# Designing a minibinder against an archaeal Lrp/AsnC regulator

The most distinctive residue of this site is a tyrosine on one of the target's strands, which the starting binder surrounds with aromatic, aliphatic and acidic side chains. The target is an archaeal transcriptional regulator of the Lrp/AsnC family, possibly just one domain of it, and the binder is a helical miniprotein of 77 residues.

Target sequence: MKNKKRVMAYVLAVVATGREYDIFEQVLKLKGVKEAVITYGLWDLVLKIEVDDLTELDKVISKIRTLHGIERTTTLIGV

Starting binder: SKVERLLEALEAVAREGSSKSMFAFLEEVEGEVSPGVFRLIASFLASALEQKPSSQEEFDEIAEQYREMIREELENE

Modelled complex:
Amino acid sequence: MKNKKRVMAYVLAVVATGREYDIFEQVLKLKGVKEAVITYGLWDLVLKIEVDDLTELDKVISKIRTLHGIERTTTLIGV
Amino acid sequence: SKVERLLEALEAVAREGSSKSMFAFLEEVEGEVSPGVFRLIASFLASALEQKPSSQEEFDEIAEQYREMIREELENE
């Protein structure tokens, strides 16, 4: 258990126009979000997440999805 | 060229459509490319995973949007 690698993932999000920086600041406060980058194109944010297990990953993703202005997310899971 | 080999590897991973392979590719390139290139790569892979193109034409429509942006950023590093 203690010797297992943590779960890592990248979450990409589309956010409502004008909400990018506010959501950027909010996601960095969430437990497990290690990095956040604002981007352009089909996705507005890229988040790097590192948590202890898949249950914690699901909790963080759920919290992200509840933020006002998050329109959709896609997750690239390292497991 | 180095740029074309990277793009070929990226598109192969995107075509495979596996979240695990895409994550592994991102881990391999992190620190080897600029943050700007990294986010374009991540965006492309996420788009391919989400849209699940079923034909070469559908895949090319996704890839075309990103290929030139990634190439340009790599050449400006």
């Amino acid at each position: 258990m203690k010797n297992k690698k943590r779960v890592m993932a990248y979450v990409l999000a589309v956010v409502a126009t004008g909400r990018e920086y506010d959501i950027f600041e909010q996601v960095l406060k969430l437990k497990g979000v290690k990095e956040a980058v604002i981007t352009y194109g089909l996705w507005d944010l890229v988040l790097k997440i590192e948590v202890d297990d898949l249950t914690e990953l699901d909790k963080v993703i759920s919290k992200i999805r509840t933020l006002h202005g998050i329109e959709r997310t896609t997750t690239l899971i390292g497991v | 060229s180095k740029v074309e080999r990277l793009l070929e590897a990226l598109e192969a991973v995107a075509r495979e459509g596996s979240s695990k392979s895409m994550f592994a590719f991102l881990e391999e390139v992190e620190g080897e490319v600029s943050p700007g290139v990294f986010r374009l790569i991540a965006s492309f892979l996420a788009s391919a995973l989400e849209q699940k193109p079923s034909s070469q034409e559908e895949f090319d429509e996704i890839a075309e949007q990103y290929r030139e942006m990634i190439r340009e950023e790599l050449e400006n590093e």

That tyrosine is target Y10. Binder helix 2 lies against it and runs past target L76, I77 and G78. Helix 3 crosses the strands and reaches target W43, in a loop that helix 4 also touches.

All structures and binding outcomes here are predicted by computer, and none has been measured. Each variant is built on the best design so far, called the parent, and compared with it.

## 1. F23Q/L26I

Binder F23 nestles among target M8, A9, Y10, I77 and G78, while binder L26 leans on target Y10. With both replaced, predicted binding is weaker, and the parent stays. The variant cannot be placed reliably, so its contacts are unknown. Glutamine is probably a poor substitute for a ring in this largely nonpolar patch, though isoleucine may share the blame.

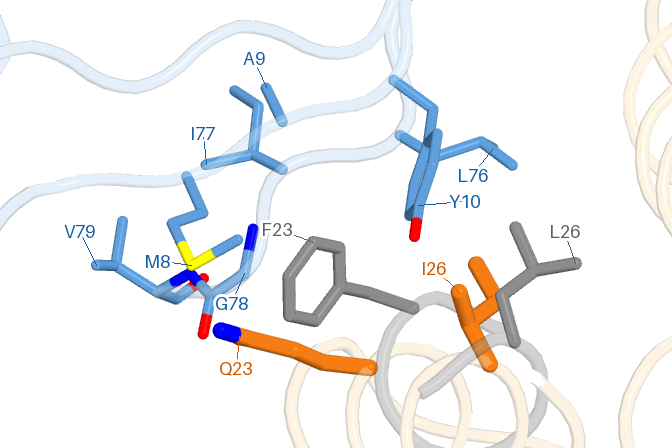
F23Q/L26I overlaid on the parent's pose near target M8, Y10 and I77, with old side chains gray, new ones orange and target residues blue. Each close-up shows one of several predicted models, with close polar atoms joined by dashes; the discussion ignores those that don't recur across predictions.

## 2. F38D/S47L/E50W

Binder F38 rests against target Y10, and binder S47 hydrogen-bonds to target W43. Binder E50 lies on that tryptophan and forms a salt bridge with target R72. This variant is dropped because predicted binding is weaker. No trustworthy pose emerges. Losing a ring, a hydroxyl and a charge together offers several possible causes.

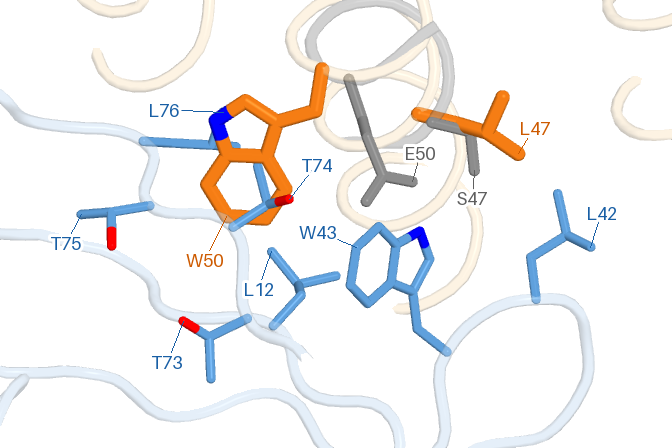
E50W and S47L laid onto the parent's pose, near target L12, L42 and W43.

## 3. S19E/F23Y/F38S/L49F

Binder S19 hydrogen-bonds to the backbone of target I77, binder F23 and F38 flank target Y10, and binder L49 touches target L76. Predicted binding comes out weaker, leaving the parent in place. The binding mode is uncertain. Glutamate cannot normally donate a hydrogen bond as serine does, and serine covers much less surface than phenylalanine, so either could contribute.

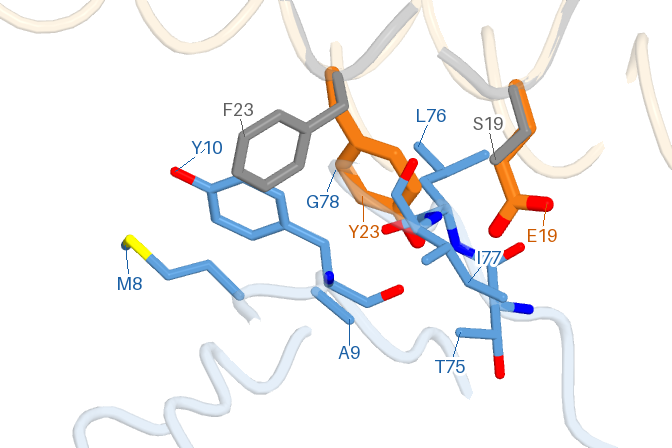
F23Y and S19E superimposed on the parent's pose, beside target Y10, L76 and I77.

## 4. E27D/F38I/Y66H

Binder E27 hydrogen-bonds to target Y10, binder F38 contacts the same residue, and binder Y66 sits against target L42. The result is weaker predicted binding, so nothing is kept. The model settles on no dependable arrangement. All the new side chains are smaller, and they may fall short of their former partners.

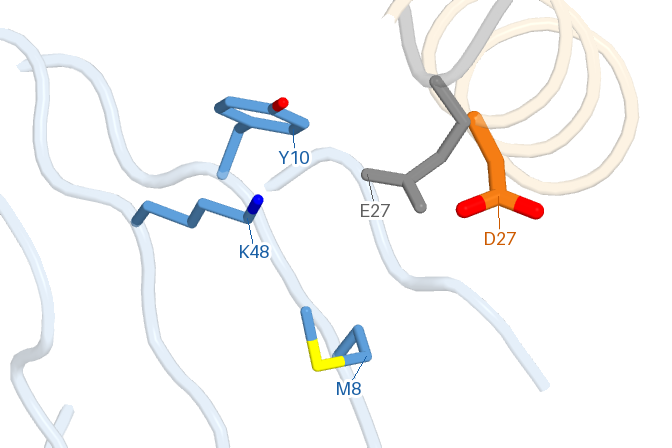
E27D with target M8, Y10 and K48.

## 5. F23Y/L26F/S43D/E50K

Binder F23 and L26 both meet target Y10, binder S43 grazes target L12 and W43, and binder E50 pairs with target R72. Predicted binding is weaker, and the variant is set aside. Its position on the target is unresolved. Lysine facing an arginine is one plausible problem, and extra bulk around target Y10 is another.

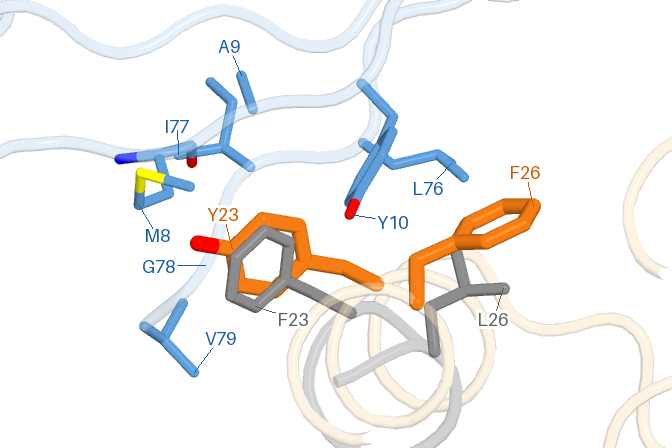
F23Y and L26F near target M8, Y10 and L76.

## 6. F23Y/E30L/S47F

Binder F23 occupies the patch beside target M8, and binder S47 bonds to target W43. Binder E30 hydrogen-bonds to target Y10 and pairs with target K48, but also lies near the like-charged target E35. The parent survives, as predicted binding is weaker. There is no reliable complex to inspect, although stripping the polar groups from binder positions 30 and 47 could leave their target partners unsatisfied.

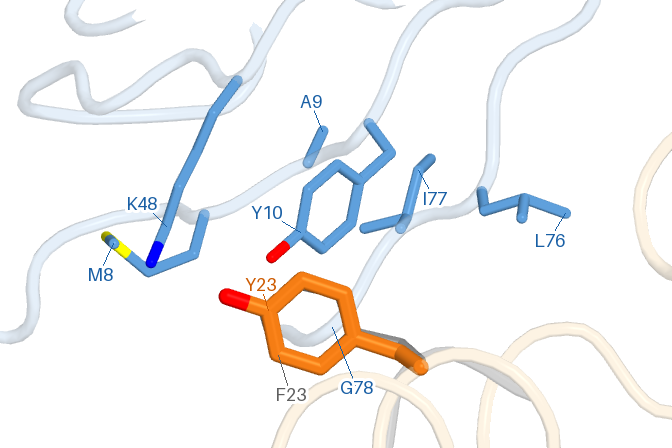
F23Y among target M8, A9, Y10 and G78.

## 7. F23Y/L26I/E50Q

Binder F23 and L26 cover target Y10 from helix 2, and binder E50 supplies the salt bridge to target R72. These conservative replacements give weaker predicted binding and are discarded. The pose is again in doubt. F23Y recurs in these weaker variants, which suggests that its hydroxyl fits poorly, but it is never tested alone.

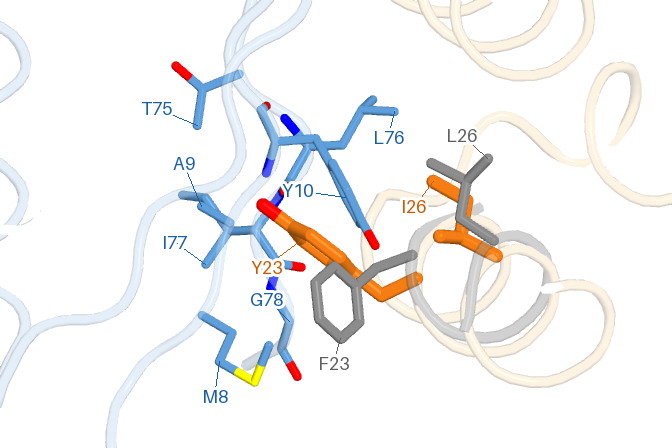
F23Y and L26I laid over the parent's pose, next to target Y10, L76 and I77.

## 8. E30K

Binder E30, in a loop, hydrogen-bonds to target Y10 and sits between an attractive target K48 and a repulsive target E35. With the charge reversed, predicted binding is stronger, and E30K enters the parent.

Binder K30 forms a salt bridge with target E35, gives up the hydrogen bond and now has target K48 as a like-charged neighbor. On paper this is roughly an even trade, so the contacts do not fully explain it. Perhaps the long, flexible lysine reaches its partner with better geometry.

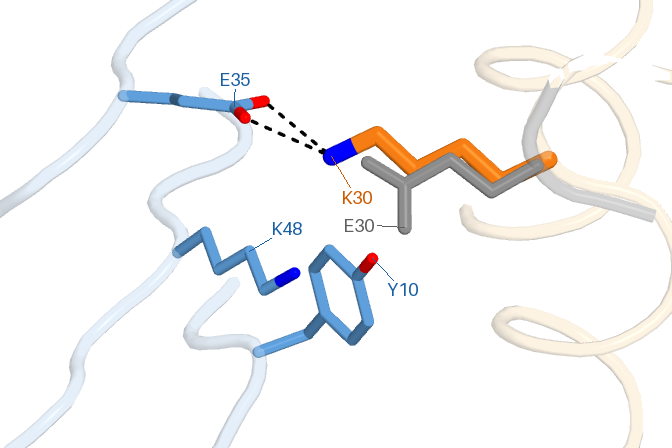
E30K beside target Y10, E35 and K48.

## 9. P35Q/S47T

Both positions are in helix 3, where binder P35 has no consistent target contact and binder S47 hydrogen-bonds to target W43. Predicted binding is stronger, and both replacements carry forward.

Binder Q35 reaches target V37. Binder T47 keeps the hydrogen bond and adds contact with target L42, presumably through its extra methyl group. Elsewhere, binder R39 bonds to the backbone of target I38, and binder A42 meets target V46. Helix 3 seems better seated, though neither replacement can take sole credit.

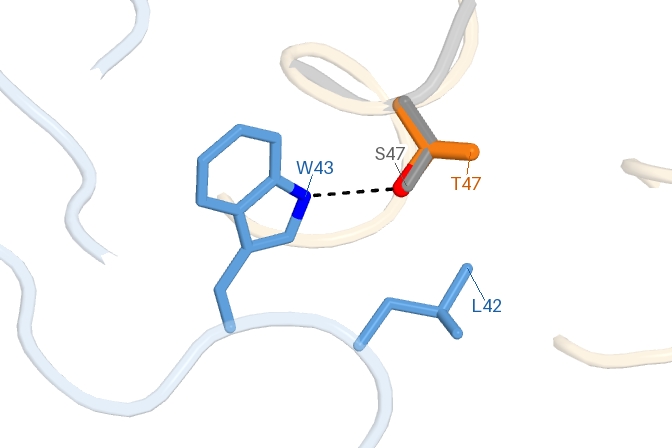
S47T next to target L42 and W43.

## 10. S19Q/L26F/F38Y

In this parent, binder S19 touches target L76 as well as bonding to the backbone of target I77. Binder L26 and F38 lie against target Y10. Predicted binding is much weaker, so the parent is retained. The variant has no credible pose. Each replacement adds bulk at an existing contact, which makes crowding a reasonable guess.

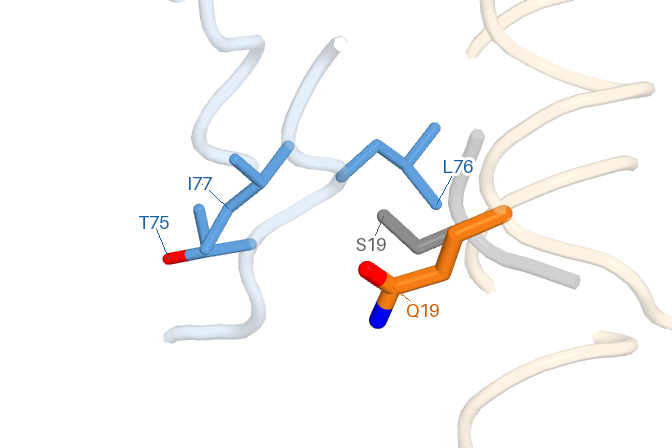
S19Q near target T75, L76 and I77.

## 11. K20A/R39G/Q56E

Binder K20 touches target V79. Binder R39 stretches over target V37, T39 and Y40 and bonds to the backbone of target I38, while binder Q56 has no lasting target contact. Predicted binding is much stronger, making this the new parent.

Binder A20 only skims target I77 and V79, and binder E56 stays off the interface. The backbones of binder G39 and L40 now hydrogen-bond to target T39. Binder S43 settles against target W43 and binder K30 bonds to target Y10, although binder E50 loses some close contact with target R72. Removing the arginine probably lets helix 3 approach more closely, but the other replacements may contribute too.

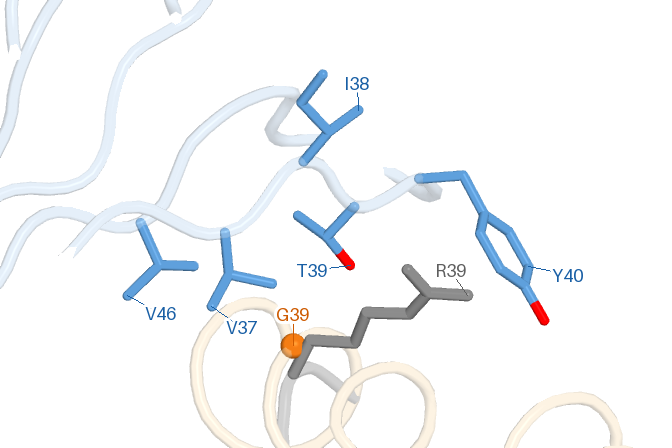
R39G with target V37, I38, T39 and Y40.

## 12. Q35L/G39A/E50A

Binder Q35 touches target V37, the backbone of binder G39 bonds to target T39, and binder E50 engages target W43 and R72. This combination makes predicted binding much weaker and is rejected.

Binder L35 still reaches target V37. Binder A39 touches target T39, but the backbone hydrogen bonds from binder positions 39 and 40 disappear. Binder A50 merely brushes target W43 and T74, with no salt bridge. Even a methyl at position 39 may hold the helix away, though the lost charge pair could matter as much.

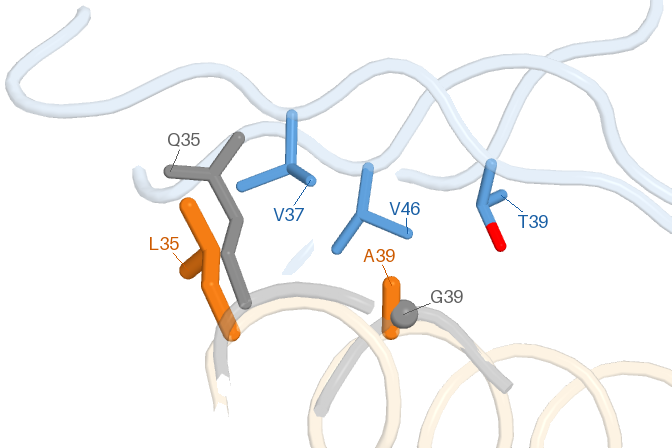
G39A and Q35L beside target V37, T39 and V46.

## 13. T47V

Binder T47 touches target L42 and hydrogen-bonds to target W43. Valine gives weaker predicted binding, so threonine stays.

Binder V47 retains the contact with target L42 but cannot make the side-chain hydrogen bond. Nearby contacts rearrange, including a new bond from binder S43 to the backbone of target W43. Since valine and threonine have nearly the same shape, the missing hydroxyl is the likely cause.

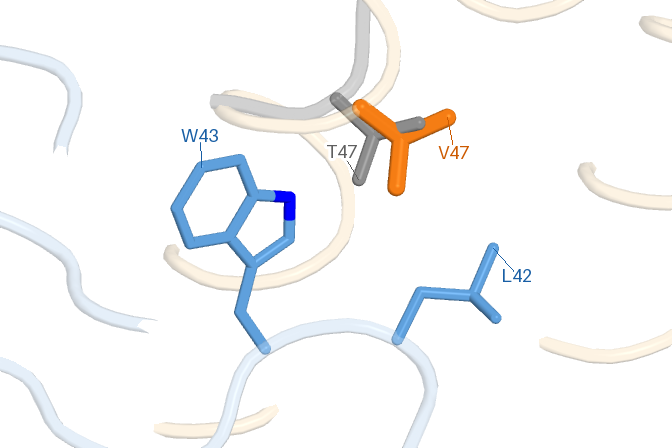
T47V against target L42 and W43.

## 14. E73D

Binder E73, in helix 4, hydrogen-bonds to target Y40. Shortening it leaves predicted binding weaker, and the parent is unchanged.

Binder D73 still makes that bond, so the local contacts offer no clear explanation. Elsewhere, binder M69 loses touch with target G41, and binder K30 no longer bonds to target Y10. The shorter reach may shift the binder a little, but those losses also appear in variants 12 and 13.

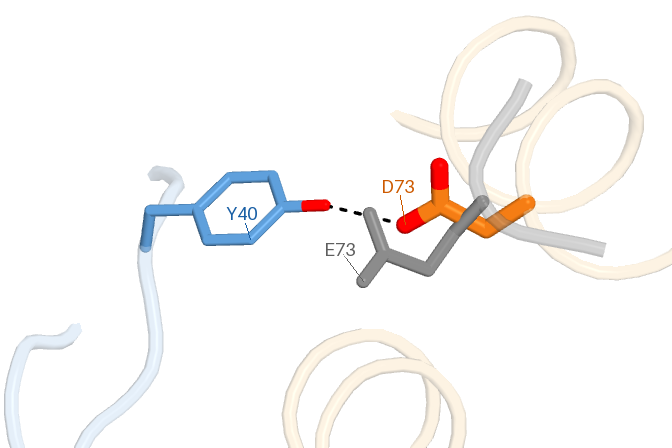
E73D with target Y40.

## 15. F38K

Binder F38 sets its ring against target Y10. With lysine there, predicted binding is weaker, and phenylalanine is kept.

Binder K38 touches and hydrogen-bonds to target Y10 and forms a salt bridge with target E35. Meanwhile, binder E27 and K30 lose interactions with target Y10, and binder Q35 leaves target V37. The new polar bonds apparently do not repay the loss of the ring and the disturbance of its neighbors.

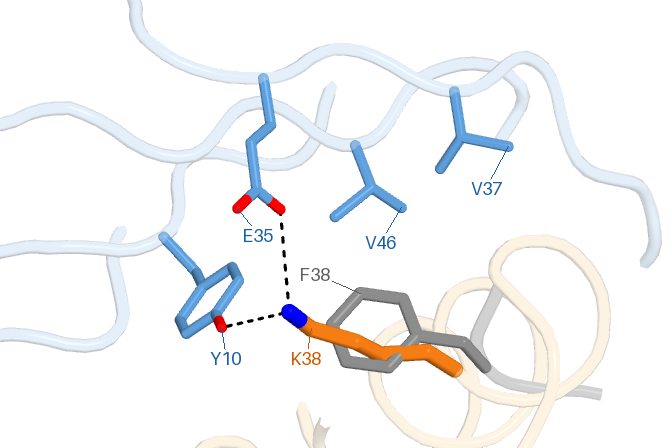
F38K among target Y10, E35, V37 and V46.

## 16. T47G

The parent's T47 offers a nonpolar contact to target L42 and a hydroxyl to target W43. Without that side chain, predicted binding is much weaker, and the replacement is discarded.

Binder G47 has only a glancing contact with target W43. Binder S43 and Y66 pick up interactions with target L42, evidently too little to compensate. The drop is larger than with valine, which fits the idea that both of threonine's roles matter. Glycine may also loosen the helix.

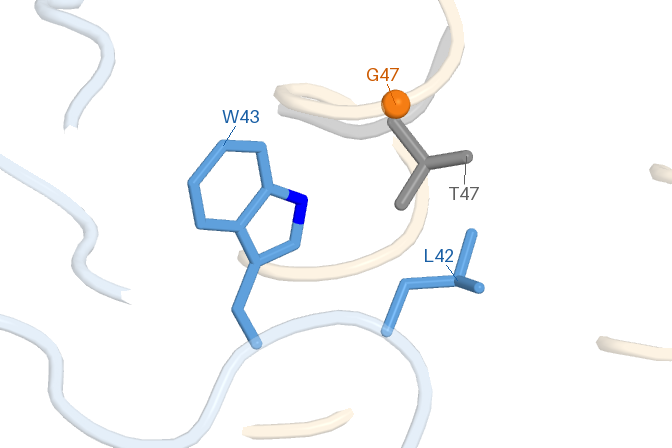
T47G near target L42 and W43.

## 17. F38W/L49Y/E68R/M69Y

Binder F38 contacts target Y10, binder L49 touches target L76, and binder M69 lies along target Y40 and G41. Binder E68 has no regular partner on the target. Predicted binding is stronger, and all four replacements are kept.

Binder W38 spans target Y10, V37 and V46. Binder Y49 and Y69 keep their predecessors' partners, binder R68 remains outside the interface, and binder S43 gains a bond to the backbone of target Y40. The broader tryptophan ring is an appealing explanation, but its effect is not isolated.

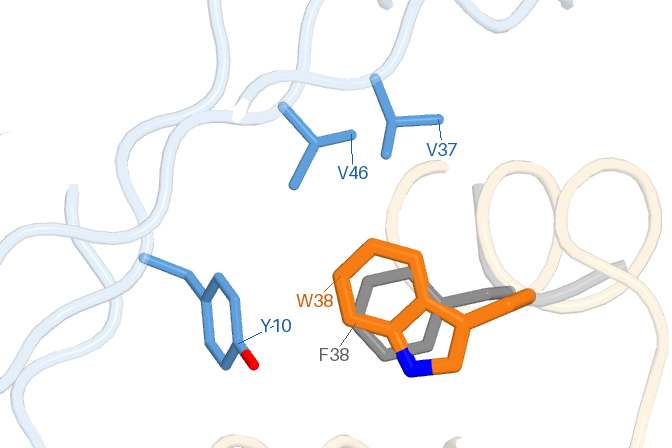
F38W beside target Y10, V37 and V46.

## What the predictions favor

Variant 17 is the best design overall, carrying K20A/E30K/P35Q/F38W/R39G/S47T/L49Y/Q56E/E68R/M69Y. Its interface is modelled with confidence, and its predicted binding is much stronger than the starting binder's.

Final binder: SKVERLLEALEAVAREGSSASMFAFLEEVKGEVSQGVWGLIASFLATAYEQKPSSEEEFDEIAEQYRRYIREELENE

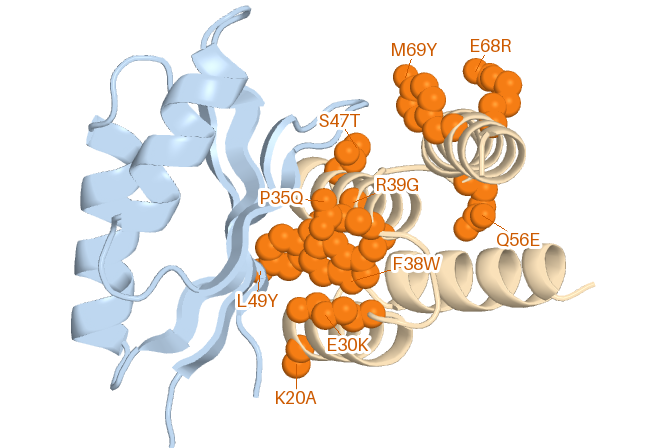
The whole final complex, with the target pale blue, the binder pale orange and side chains that differ from the start as orange spheres.

Around target Y10, the predictions favor nonpolar cover with a polar rim. Binder F23 and L26 and a large ring at position 38 provide the cover, while binder E27 and K30 bond to the tyrosine and pair with target K48 and E35, respectively. Nearby, binder S19 holds the backbone of target I77, and binder M22 and Y49 cover target L76.

Along the target loop from T39 to W43, the models favor close approach and well-placed hydrogen bonds. That means glycine at binder position 39, threonine at 47 to serve both target L42 and W43, and glutamate at 73 for target Y40. Glutamate at binder position 50 supplies the partner for target R72.

The clearest things to avoid, each predicted to weaken binding on its own, are valine or glycine at binder position 47, lysine at 38 and aspartate at 73. Adding a side chain at binder position 39, removing the acid at 50, or altering S19, F23 or L26 also looks risky, though that evidence comes only from combined replacements.